# Designing a minibinder against a ryegrass pentatricopeptide repeat protein

The binder covered a largely helical surface of the target, a hydrophobic patch edged by charged side chains and an adjoining loop. The target was pentatricopeptide repeat-containing protein At5g10690-like isoform X2 from Lolium perenne, and the sequence used may be a single domain of it. All structures were modelled and their effects on binding computed from those models, with nothing measured.

Target sequence: MRRANALVAHFRQVLYEGQSVLLYNLLMKGYIKSNFPLGALTVKDEILRQGLKPDRLTYNTIIFACVKSEEIEKAFQFLKDMKEEAKRDGNPELLPDAVTYTTLLKLLKHVAGFRK

Starting binder sequence: SSEEREVRRLIRRLRRGLRRYLRRRARSGKVSPERAAEVMEIVDDLLDAIEENNPNPSELLAILLSD

This is the structural model for those sequences.
């Protein structure tokens, strides 16, 4: 808890001074490493409030945070969101990739109780 | 191929398990039945895309069979 709070405070200070999607992506990773994956879920809304566009790394990171917090419904909603945004913007770089699918497959195996 | 068949079998088992899981969440009130159905639709679309666009069934099989 104490270490997680210090990391969060540090990344919020960096975010206040920073203005790129890269810094927000680092903040999300900091939340996850500090065992507060749910904190990462709010960062996408902040990216949008700053007038920035989430990139594939943004979506993959927030989906991973959903996996770590067992937010199944949110994980799959973000998958839908990234696909719809890619289509709407004509941006194939935002389409799900192998990391997206692998992360979600591992989640599905876990929640379904999947055994060989 | 035999690997493609095995992948399809494993994906079918996965779909059944996921439907069961989401139904339990809806029955317990953790998600509305409508939301659970929407999520299952998104999951089915993902799994359909994986099966249809899978260039390497051995890789997918390794993921499905891993710990």
């Amino acid at each position: 808890m104490r270490r997680a709070n210090a990391l969060v405070a540090h990344f919020r200070q960096v975010l206040y001074e920073g203005q790129s999607v890269l810094l927000y992506n680092l903040l999300m990773k900091g939340y996850i490493k500090s065992n507060f994956p749910l904190g990462a879920l709010t960062v996408k809304d902040e990216i949008l409030r700053q007038g920035l566009k989430p990139d594939r790394l943004t979506y993959n990171t927030i989906i991973f945070a959903c996996v770590k917090s067992e937010e199944i419904e949110k994980a799959f909603q973000f998958l839908k969101d990234m696909k719809e945004e890619a289509k709407r913007d004509g941006n194939p770089e935002l389409l799900p990739d192998a990391v997206t699918y692998t992360t979600l497959l591992k989640l599905l195996k876990h929640v379904a109780g999947f055994r060989k | 191929s035999s690997e493609e068949r095995e992948v399809r079998r494993l994906i079918r088992r996965l779909r059944r398990g996921l439907r069961r899981y989401l139904r339990r969440r809806a029955r317990s009130g953790k998600v509305s039945p409508e939301r659970a159905a929407e999520v299952m639709e998104i999951v089915d679309d993902l799994l359909d895309a994986i099966e249809e666009n899978n260039p390497n069934p051995s890789e997918l099989l390794a993921i499905l069979l891993s710990d």

The binder had three helices and 67 residues, so any higher residue number belongs to the target. Its first helix lay against Ile72, Leu108, Val111, Ala112 and Phe114. Its second crossed Phe76, Leu79, Tyr101, Leu104 and Leu105, with polar contacts to Glu73, Gln77 and Lys80. Its third helix and tail reached Leu105, Lys109 and Lys116.

Each candidate was made from, and compared with, the best design so far, called the template.

## 1. Position 65

With glutamate in place of Leu65, predicted affinity was essentially unchanged. The leucine, at the end of the third helix, had rested against target Lys116, which the glutamate only grazed. An acid beside a lysine might seem favorable, but no salt bridge formed. The starting design remained the template.

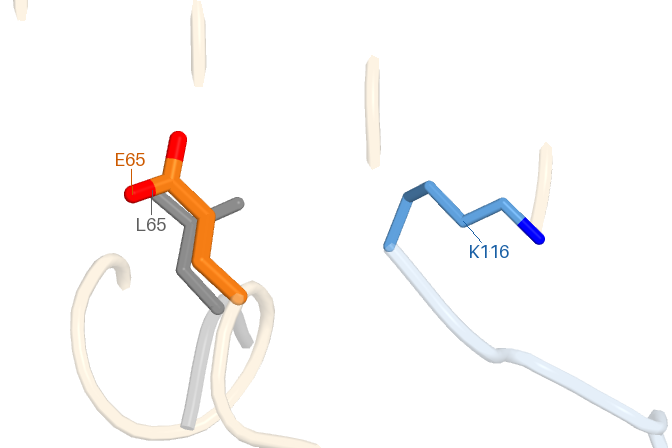
Glutamate in place of Leu65 beside target Lys116, with the old side chain in gray, the new one in orange and the target in blue. Throughout, dashed lines are the polar contacts of just the one model drawn; the text goes by what most predictions agree on, which may be fewer bonds.

## 2. Position 66

Tyrosine in place of Ser66 scored level with the template and was not kept. This tail serine had hydrogen-bonded to target Lys109 through both backbone and side chain. Tyrosine retained only the backbone bond, suggesting that the serine hydroxyl contributed little.

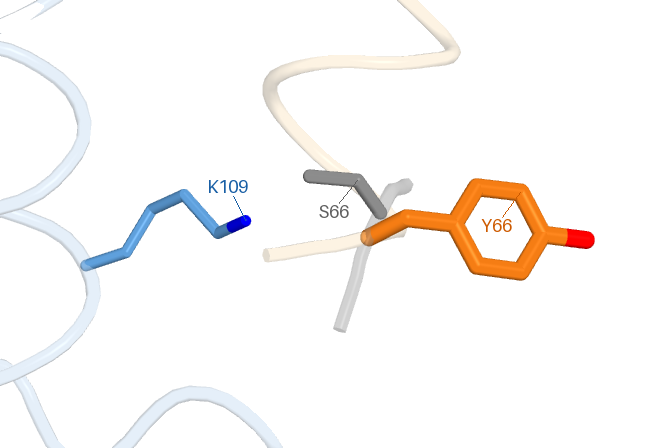
Tyrosine in place of Ser66, with target Lys109.

## 3. Position 14

A candidate with phenylalanine in place of Leu14 was a far poorer predicted binder and was dropped. From the first helix, the leucine had packed against target Leu108 and Phe114. The candidate could not be placed reliably on the target, so its contacts were unknown. A rigid aromatic ring was probably too bulky for this space.

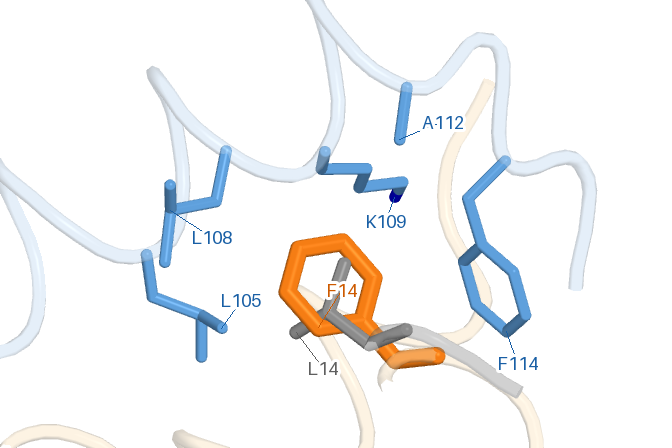
Phenylalanine in place of Leu14, with target Leu105, Leu108, Lys109, Ala112 and Phe114.

## 4. Positions 31, 56 and 65

Methionine in place of Val31, aspartate in place of Asn56 and lysine in place of Leu65 together underperformed in silico. Met31, in the first loop, touched target Glu73 as the valine had, while position 56 made no lasting contact in either form. Lys65 exchanged packing on Lys116 for a backbone hydrogen bond to Arg115.

The salt bridge to Glu73 also passed from binder Arg25 to Arg35, and binder Leu47 and Ile63 gained packing. These shifts did not clearly explain the decline or single out a replacement, and none was kept.

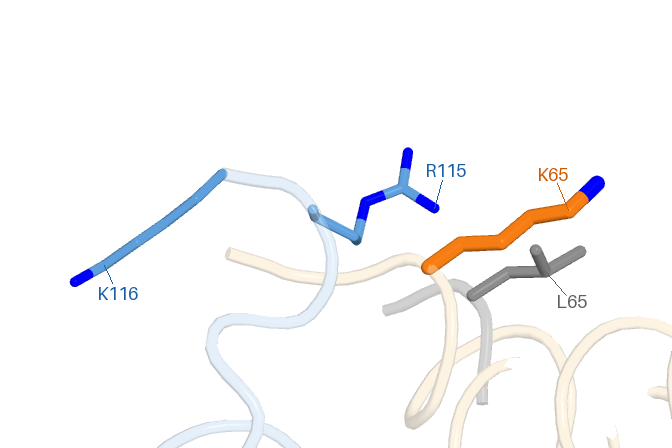
Lysine in place of Leu65, with target Arg115 and Lys116.

## 5. Position 67

Glutamine in place of Asp67 made no appreciable difference to predicted affinity. The terminal aspartate had only brushed target Lys109 and Lys116, and the glutamine brushed Lys116 alone. So loose an association apparently made the negative charge dispensable. The template stayed as it was.

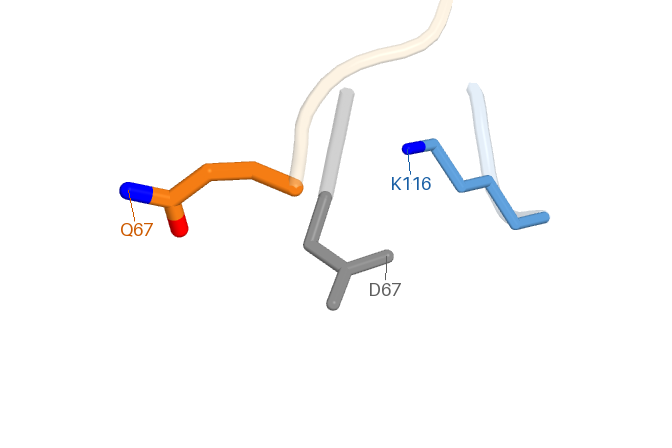
Glutamine in place of Asp67, with target Lys116.

## 6. Position 25

The candidate with lysine in place of Arg25 performed about as well as the template in silico and was set aside. The arginine, late in the first helix, had formed a salt bridge with target Glu73, whereas the lysine found no stable partner. Binder Arg35 took over the bridge, which may have offset the loss.

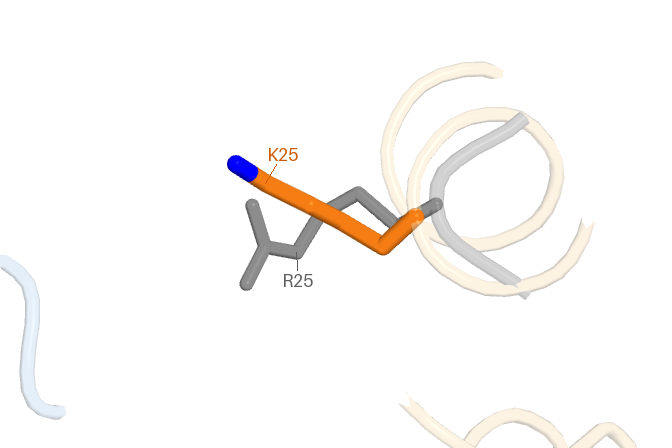
Lysine in place of Arg25, with the old binder overlaid on the new pose and no target residue close enough to draw.

## 7. Position 31

Predicted affinity held steady with histidine in place of Val31. The loop lost its contact with target Glu73, and the salt bridge again moved from binder Arg25 to Arg35. Binder Leu46 and Leu47 picked up Leu108, while Tyr21 left Ile72. This edge of the interface seemed able to rearrange at little cost, and the template was retained.

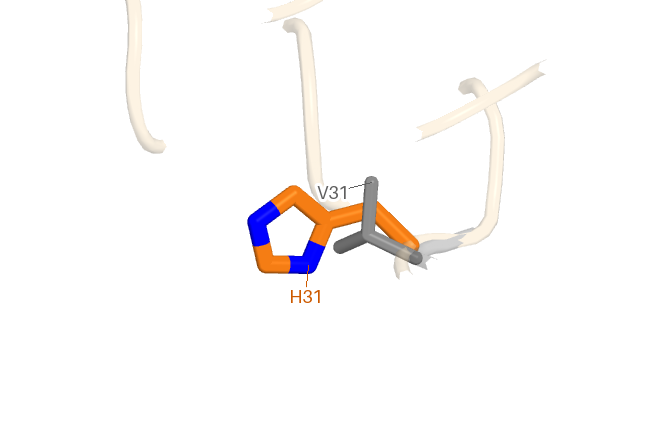
Histidine in place of Val31, with the old binder overlaid on the new pose and no target residue near enough to show.

## 8. Position 42

Leucine in place of Ile42 increased predicted affinity, and this candidate became the template. Both side chains packed from the second helix against target Phe76 and Lys80. Leucine branches farther from the backbone and generally suits a helix better, so it may have settled more comfortably on the ring and the lysine's hydrocarbon stem.

Binder Leu47 also gained contact with Leu108, although that had happened in earlier candidates without a net benefit.

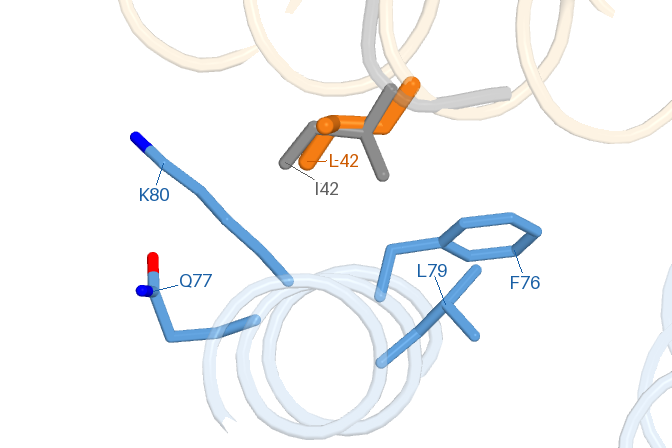
Leucine in place of Ile42, with target Phe76, Gln77, Leu79 and Lys80.

## 9. Position 46

With methionine in place of Leu46, the candidate outperformed the template in silico and succeeded it, carrying Leu42 along. This second-helix position faced the middle of the hydrophobic patch, touching target Phe76, Leu79, Tyr101 and Leu104 both before and after. Since the partners were the same, the gain plausibly came from fit, as a flexible, unbranched methionine can follow an uneven surface more closely than leucine.

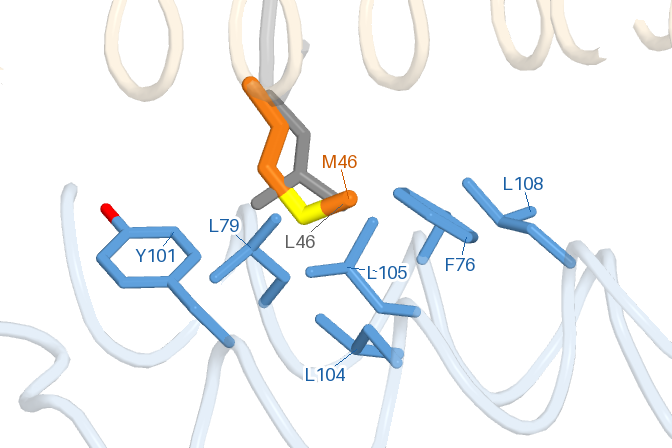
Methionine in place of Leu46, with target Phe76, Leu79, Tyr101, Leu104, Leu105 and Leu108.

## 10. Position 14

Isoleucine in place of Leu14 scored about the same as the template and was not adopted. It preserved the packing on target Leu108 and Phe114 but lost a contact that the leucine had by then made with Lys109. Set beside the phenylalanine result, this suggested that the site accepted a change in branching more readily than added bulk.

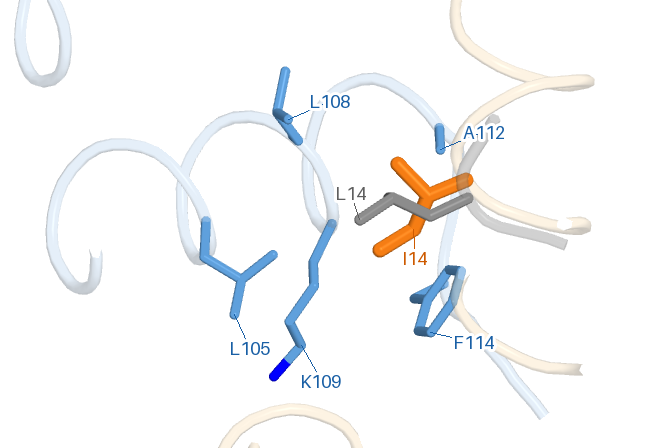
Isoleucine in place of Leu14, with target Leu105, Leu108, Lys109, Ala112 and Phe114.

## 11. Position 67

Glutamate in place of Asp67 left predicted affinity about where it was. In this template the aspartate lay against target Lys116, while the longer glutamate merely skimmed Lys109. As with glutamine, the identity of the last residue seemed to matter little, and the aspartate stayed.

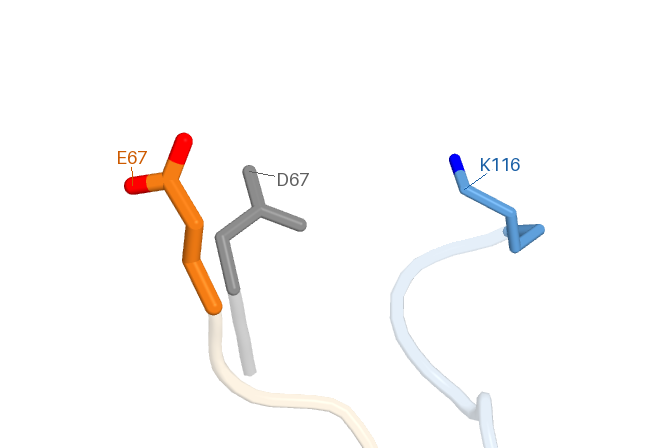
Glutamate in place of Asp67, with target Lys116.

## 12. Position 50

A candidate carrying leucine in place of Ile50 was neither a better nor a poorer predicted binder. The isoleucine, late in the second helix, had spanned target Tyr101 and Leu105. Leucine touched only Leu105, which binder Met46 now reached as well. The packing appeared to have been redistributed without net gain, so the template stood.

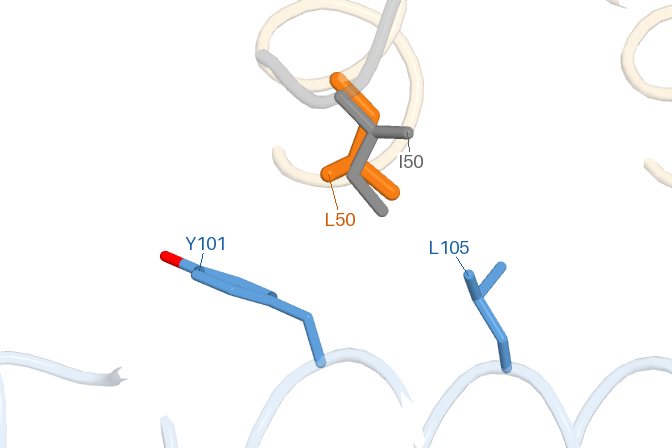
Leucine in place of Ile50, with target Tyr101 and Leu105.

## 13. Positions 13, 46 and 47

Predicted affinity fell sharply with lysine in place of Arg13, lysine in place of Met46 and arginine in place of Leu47. In the template, Arg13 had leaned on target Phe114, Met46 had occupied the central patch and Leu47 had touched Leu108.

No dependable binding arrangement emerged, and the candidate was discarded. Burying positive charges at 46 and 47 against hydrophobic residues was the likeliest cause, though the replacements were not tested separately.

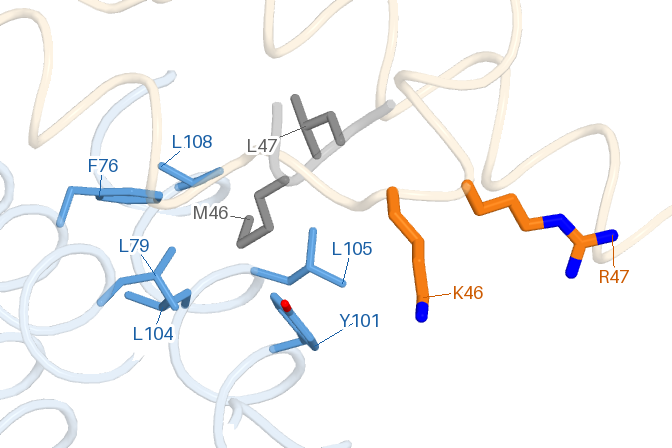
Lysine in place of Met46 and arginine in place of Leu47, overlaid on the earlier design's pose, with target Phe76, Leu79, Tyr101, Leu104, Leu105 and Leu108.

## 14. Position 42

Tyrosine in place of Leu42 roughly matched the template in silico. The ring packed on target Phe76 and Lys80 as leucine had, but the salt bridge from binder Glu38 to Lys80 disappeared. The position evidently had room for an aromatic side chain, with any extra packing perhaps cancelled by the lost bridge. Leucine was retained.

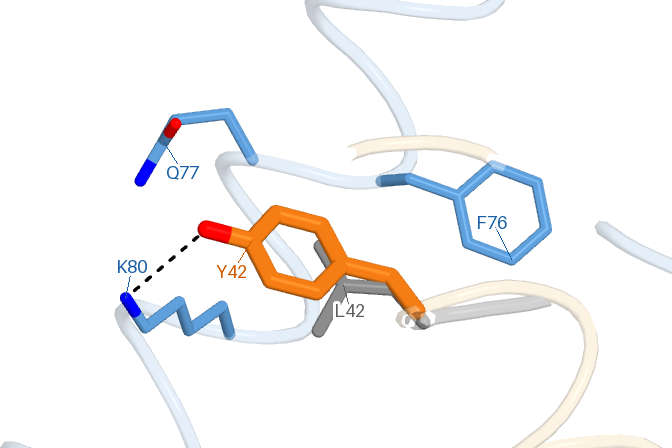
Tyrosine in place of Leu42, with target Phe76, Gln77 and Lys80.

## 15. Position 65

Glutamate in place of Leu65, now on a template containing Leu42 and Met46, again left predicted affinity unmoved. Either side chain made only glancing contact with target Lys109. The position appeared peripheral in both backgrounds, and the replacement was not carried forward.

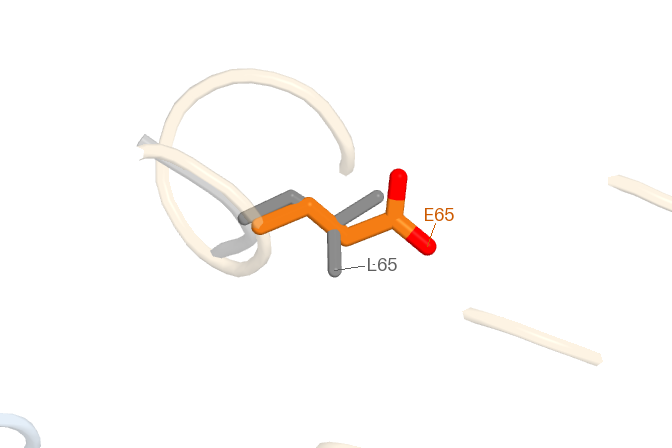
Glutamate in place of Leu65, with no target residue close enough to draw.

## 16. Positions 21, 47 and 63

The candidate combining lysine in place of Tyr21, phenylalanine in place of Leu47 and phenylalanine in place of Ile63 scored above the template. All three replacements were carried forward.

Lys21 kept the tyrosine's contacts with target Ile72 and Val111, presumably through its hydrocarbon stem. Phe47 reached Leu105 in addition to Leu108. On the third helix, Ile63 had touched Leu105 and made a backbone hydrogen bond to Lys109. Phe63 gave up that bond but spread across Ala98, Tyr101, Thr102 and Leu105.

Elsewhere, binder Val39 gained Phe76 and Ala49 gained Tyr101, while Leu18 lost Ala112 and Val43 lost Leu108. Broader hydrophobic coverage around Leu105 was a reasonable explanation for the gain, but no single replacement could be credited.

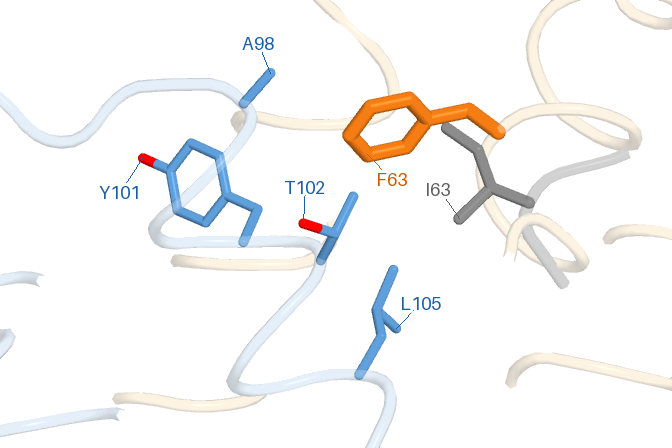
Phenylalanine in place of Ile63, with the old binder overlaid on the new pose and target Ala98, Tyr101, Thr102 and Leu105.

## 17. Positions 43, 50 and 66

With tyrosine in place of Val43, leucine in place of Ile50 and glutamine in place of Ser66, the candidate scored far below the template and was rejected. Val43 had sat against target Phe76, Ile50 against Tyr101 and Leu105, and the Ser66 backbone had bonded to Lys109. The new complex was too uncertain to interpret.

Leu50 had been tolerated alone, as had a different replacement at 66, albeit on earlier templates. Suspicion therefore fell on Tyr43, whose large ring may have crowded Phe76.

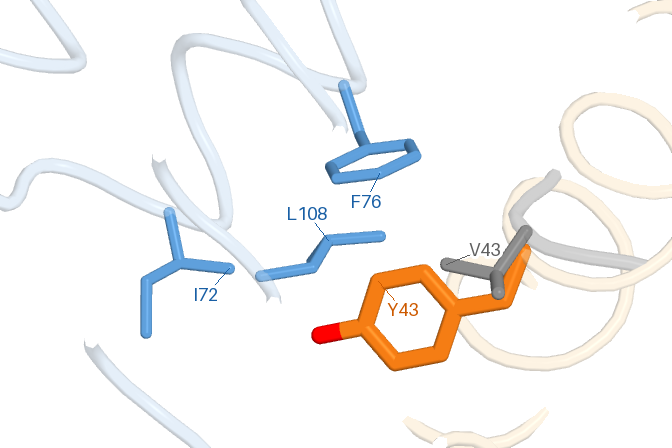
Tyrosine in place of Val43, with target Ile72, Phe76 and Leu108.

## 18. Positions 18, 31 and 46

Threonine in place of Leu18, methionine in place of Val31 and phenylalanine in place of Met46 decreased predicted affinity, leaving the template unchanged. The smaller, polar Thr18 kept target Leu108 but lost Ile72, and Met31 still touched Glu73. Phe46 added Leu105 and Leu108 to the methionine's partners, by then Phe76, Tyr101 and Leu104.

Along the first helix, binder Leu14 left Leu108, Lys21 left Ile72 and Arg25 ceded its salt bridge to Arg35. Loosening of that helix may have outweighed the new central contacts, whether because Thr18 was too small or Phe46 too large. Met31 had also appeared in the fourth candidate, so it could not be excluded as a cause.

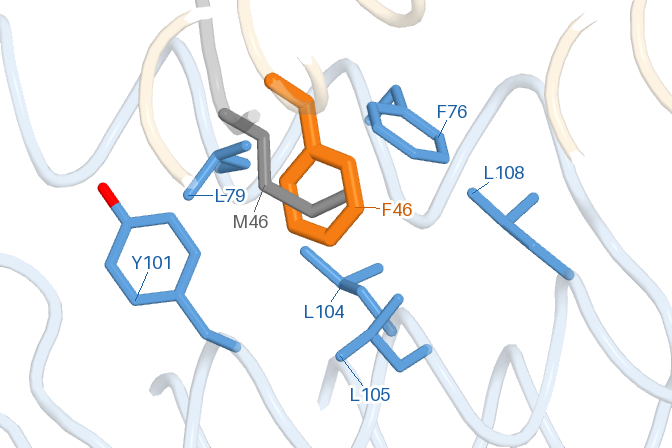
Phenylalanine in place of Met46, with target Phe76, Leu79, Tyr101, Leu104, Leu105 and Leu108.

## 19. Positions 13, 50 and 55

Glutamate in place of Arg13, valine in place of Ile50 and aspartate in place of Pro55 underperformed by a wide margin in silico, and none was adopted. Arg13 had packed on target Phe114 and Ile50 on Tyr101 and Leu105, while Pro55 sat in a loop without persistent target contact.

The candidate had no trustworthy placement. Reversing a charge near the target's basic tail, shortening a hydrophobic contact or altering the loop could each have contributed.

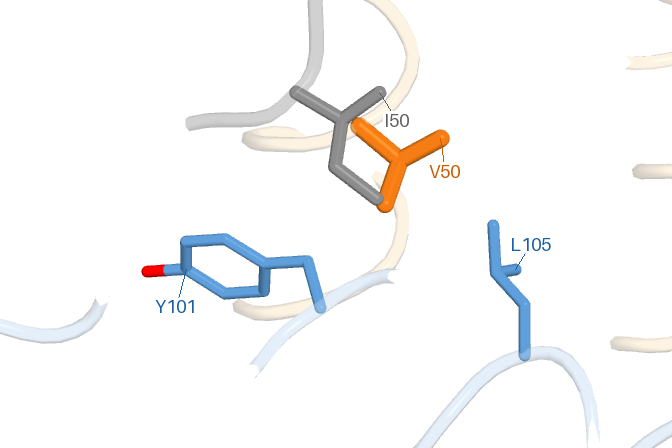
Valine in place of Ile50, with target Tyr101 and Leu105.

## The final design

The sixteenth candidate was the best overall. It was a far better predicted binder than the starting design, with a confidently modelled interface, and differed from it at Lys21, Leu42, Met46, Phe47 and Phe63.

Final binder sequence: SSEEREVRRLIRRLRRGLRRKLRRRARSGKVSPERAAEVMELVDDMFDAIEENNPNPSELLAFLLSD

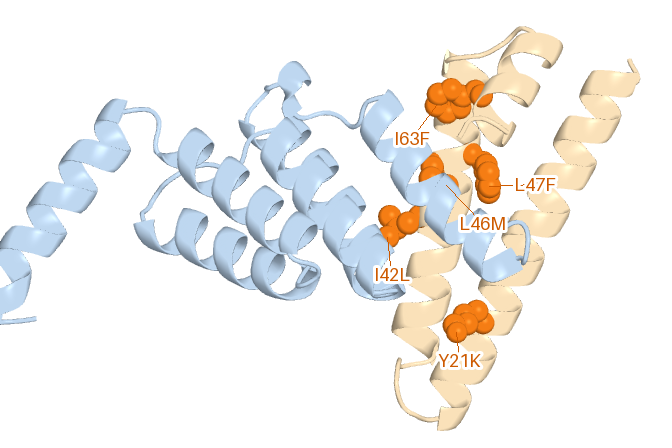
The whole final complex, with the target in pale blue, the binder in pale orange and side chains that differ from the start as orange spheres.

## What this target wants from a binder

The predictions favored close hydrophobic packing over target Phe76, Tyr101, Leu104, Leu105 and Leu108, carried mainly by the binder's second helix. The individually supported choices were leucine at 42, where tyrosine did about as well, and flexible methionine at 46. Phenylalanines at 47 and 63 were favored as part of a set with Lys21. Valine suited 43, and isoleucine or leucine suited 50.

On the first helix, the models favored leucine or isoleucine at 14, against target Leu108 and Phe114. Leu18 and Arg13 looked worth preserving, though they were only changed in combinations. At the polar rim, either binder Arg25 or Arg35 could pair with target Glu73, and single replacements at 25, 31 and 65 to 67 offered no predicted gain.

The clearest thing to avoid was phenylalanine at 14. Combined replacements also argued, less conclusively, against tyrosine at 43, positive charge at 46 and 47, and pairing a small polar residue at 18 with an aromatic one at 46.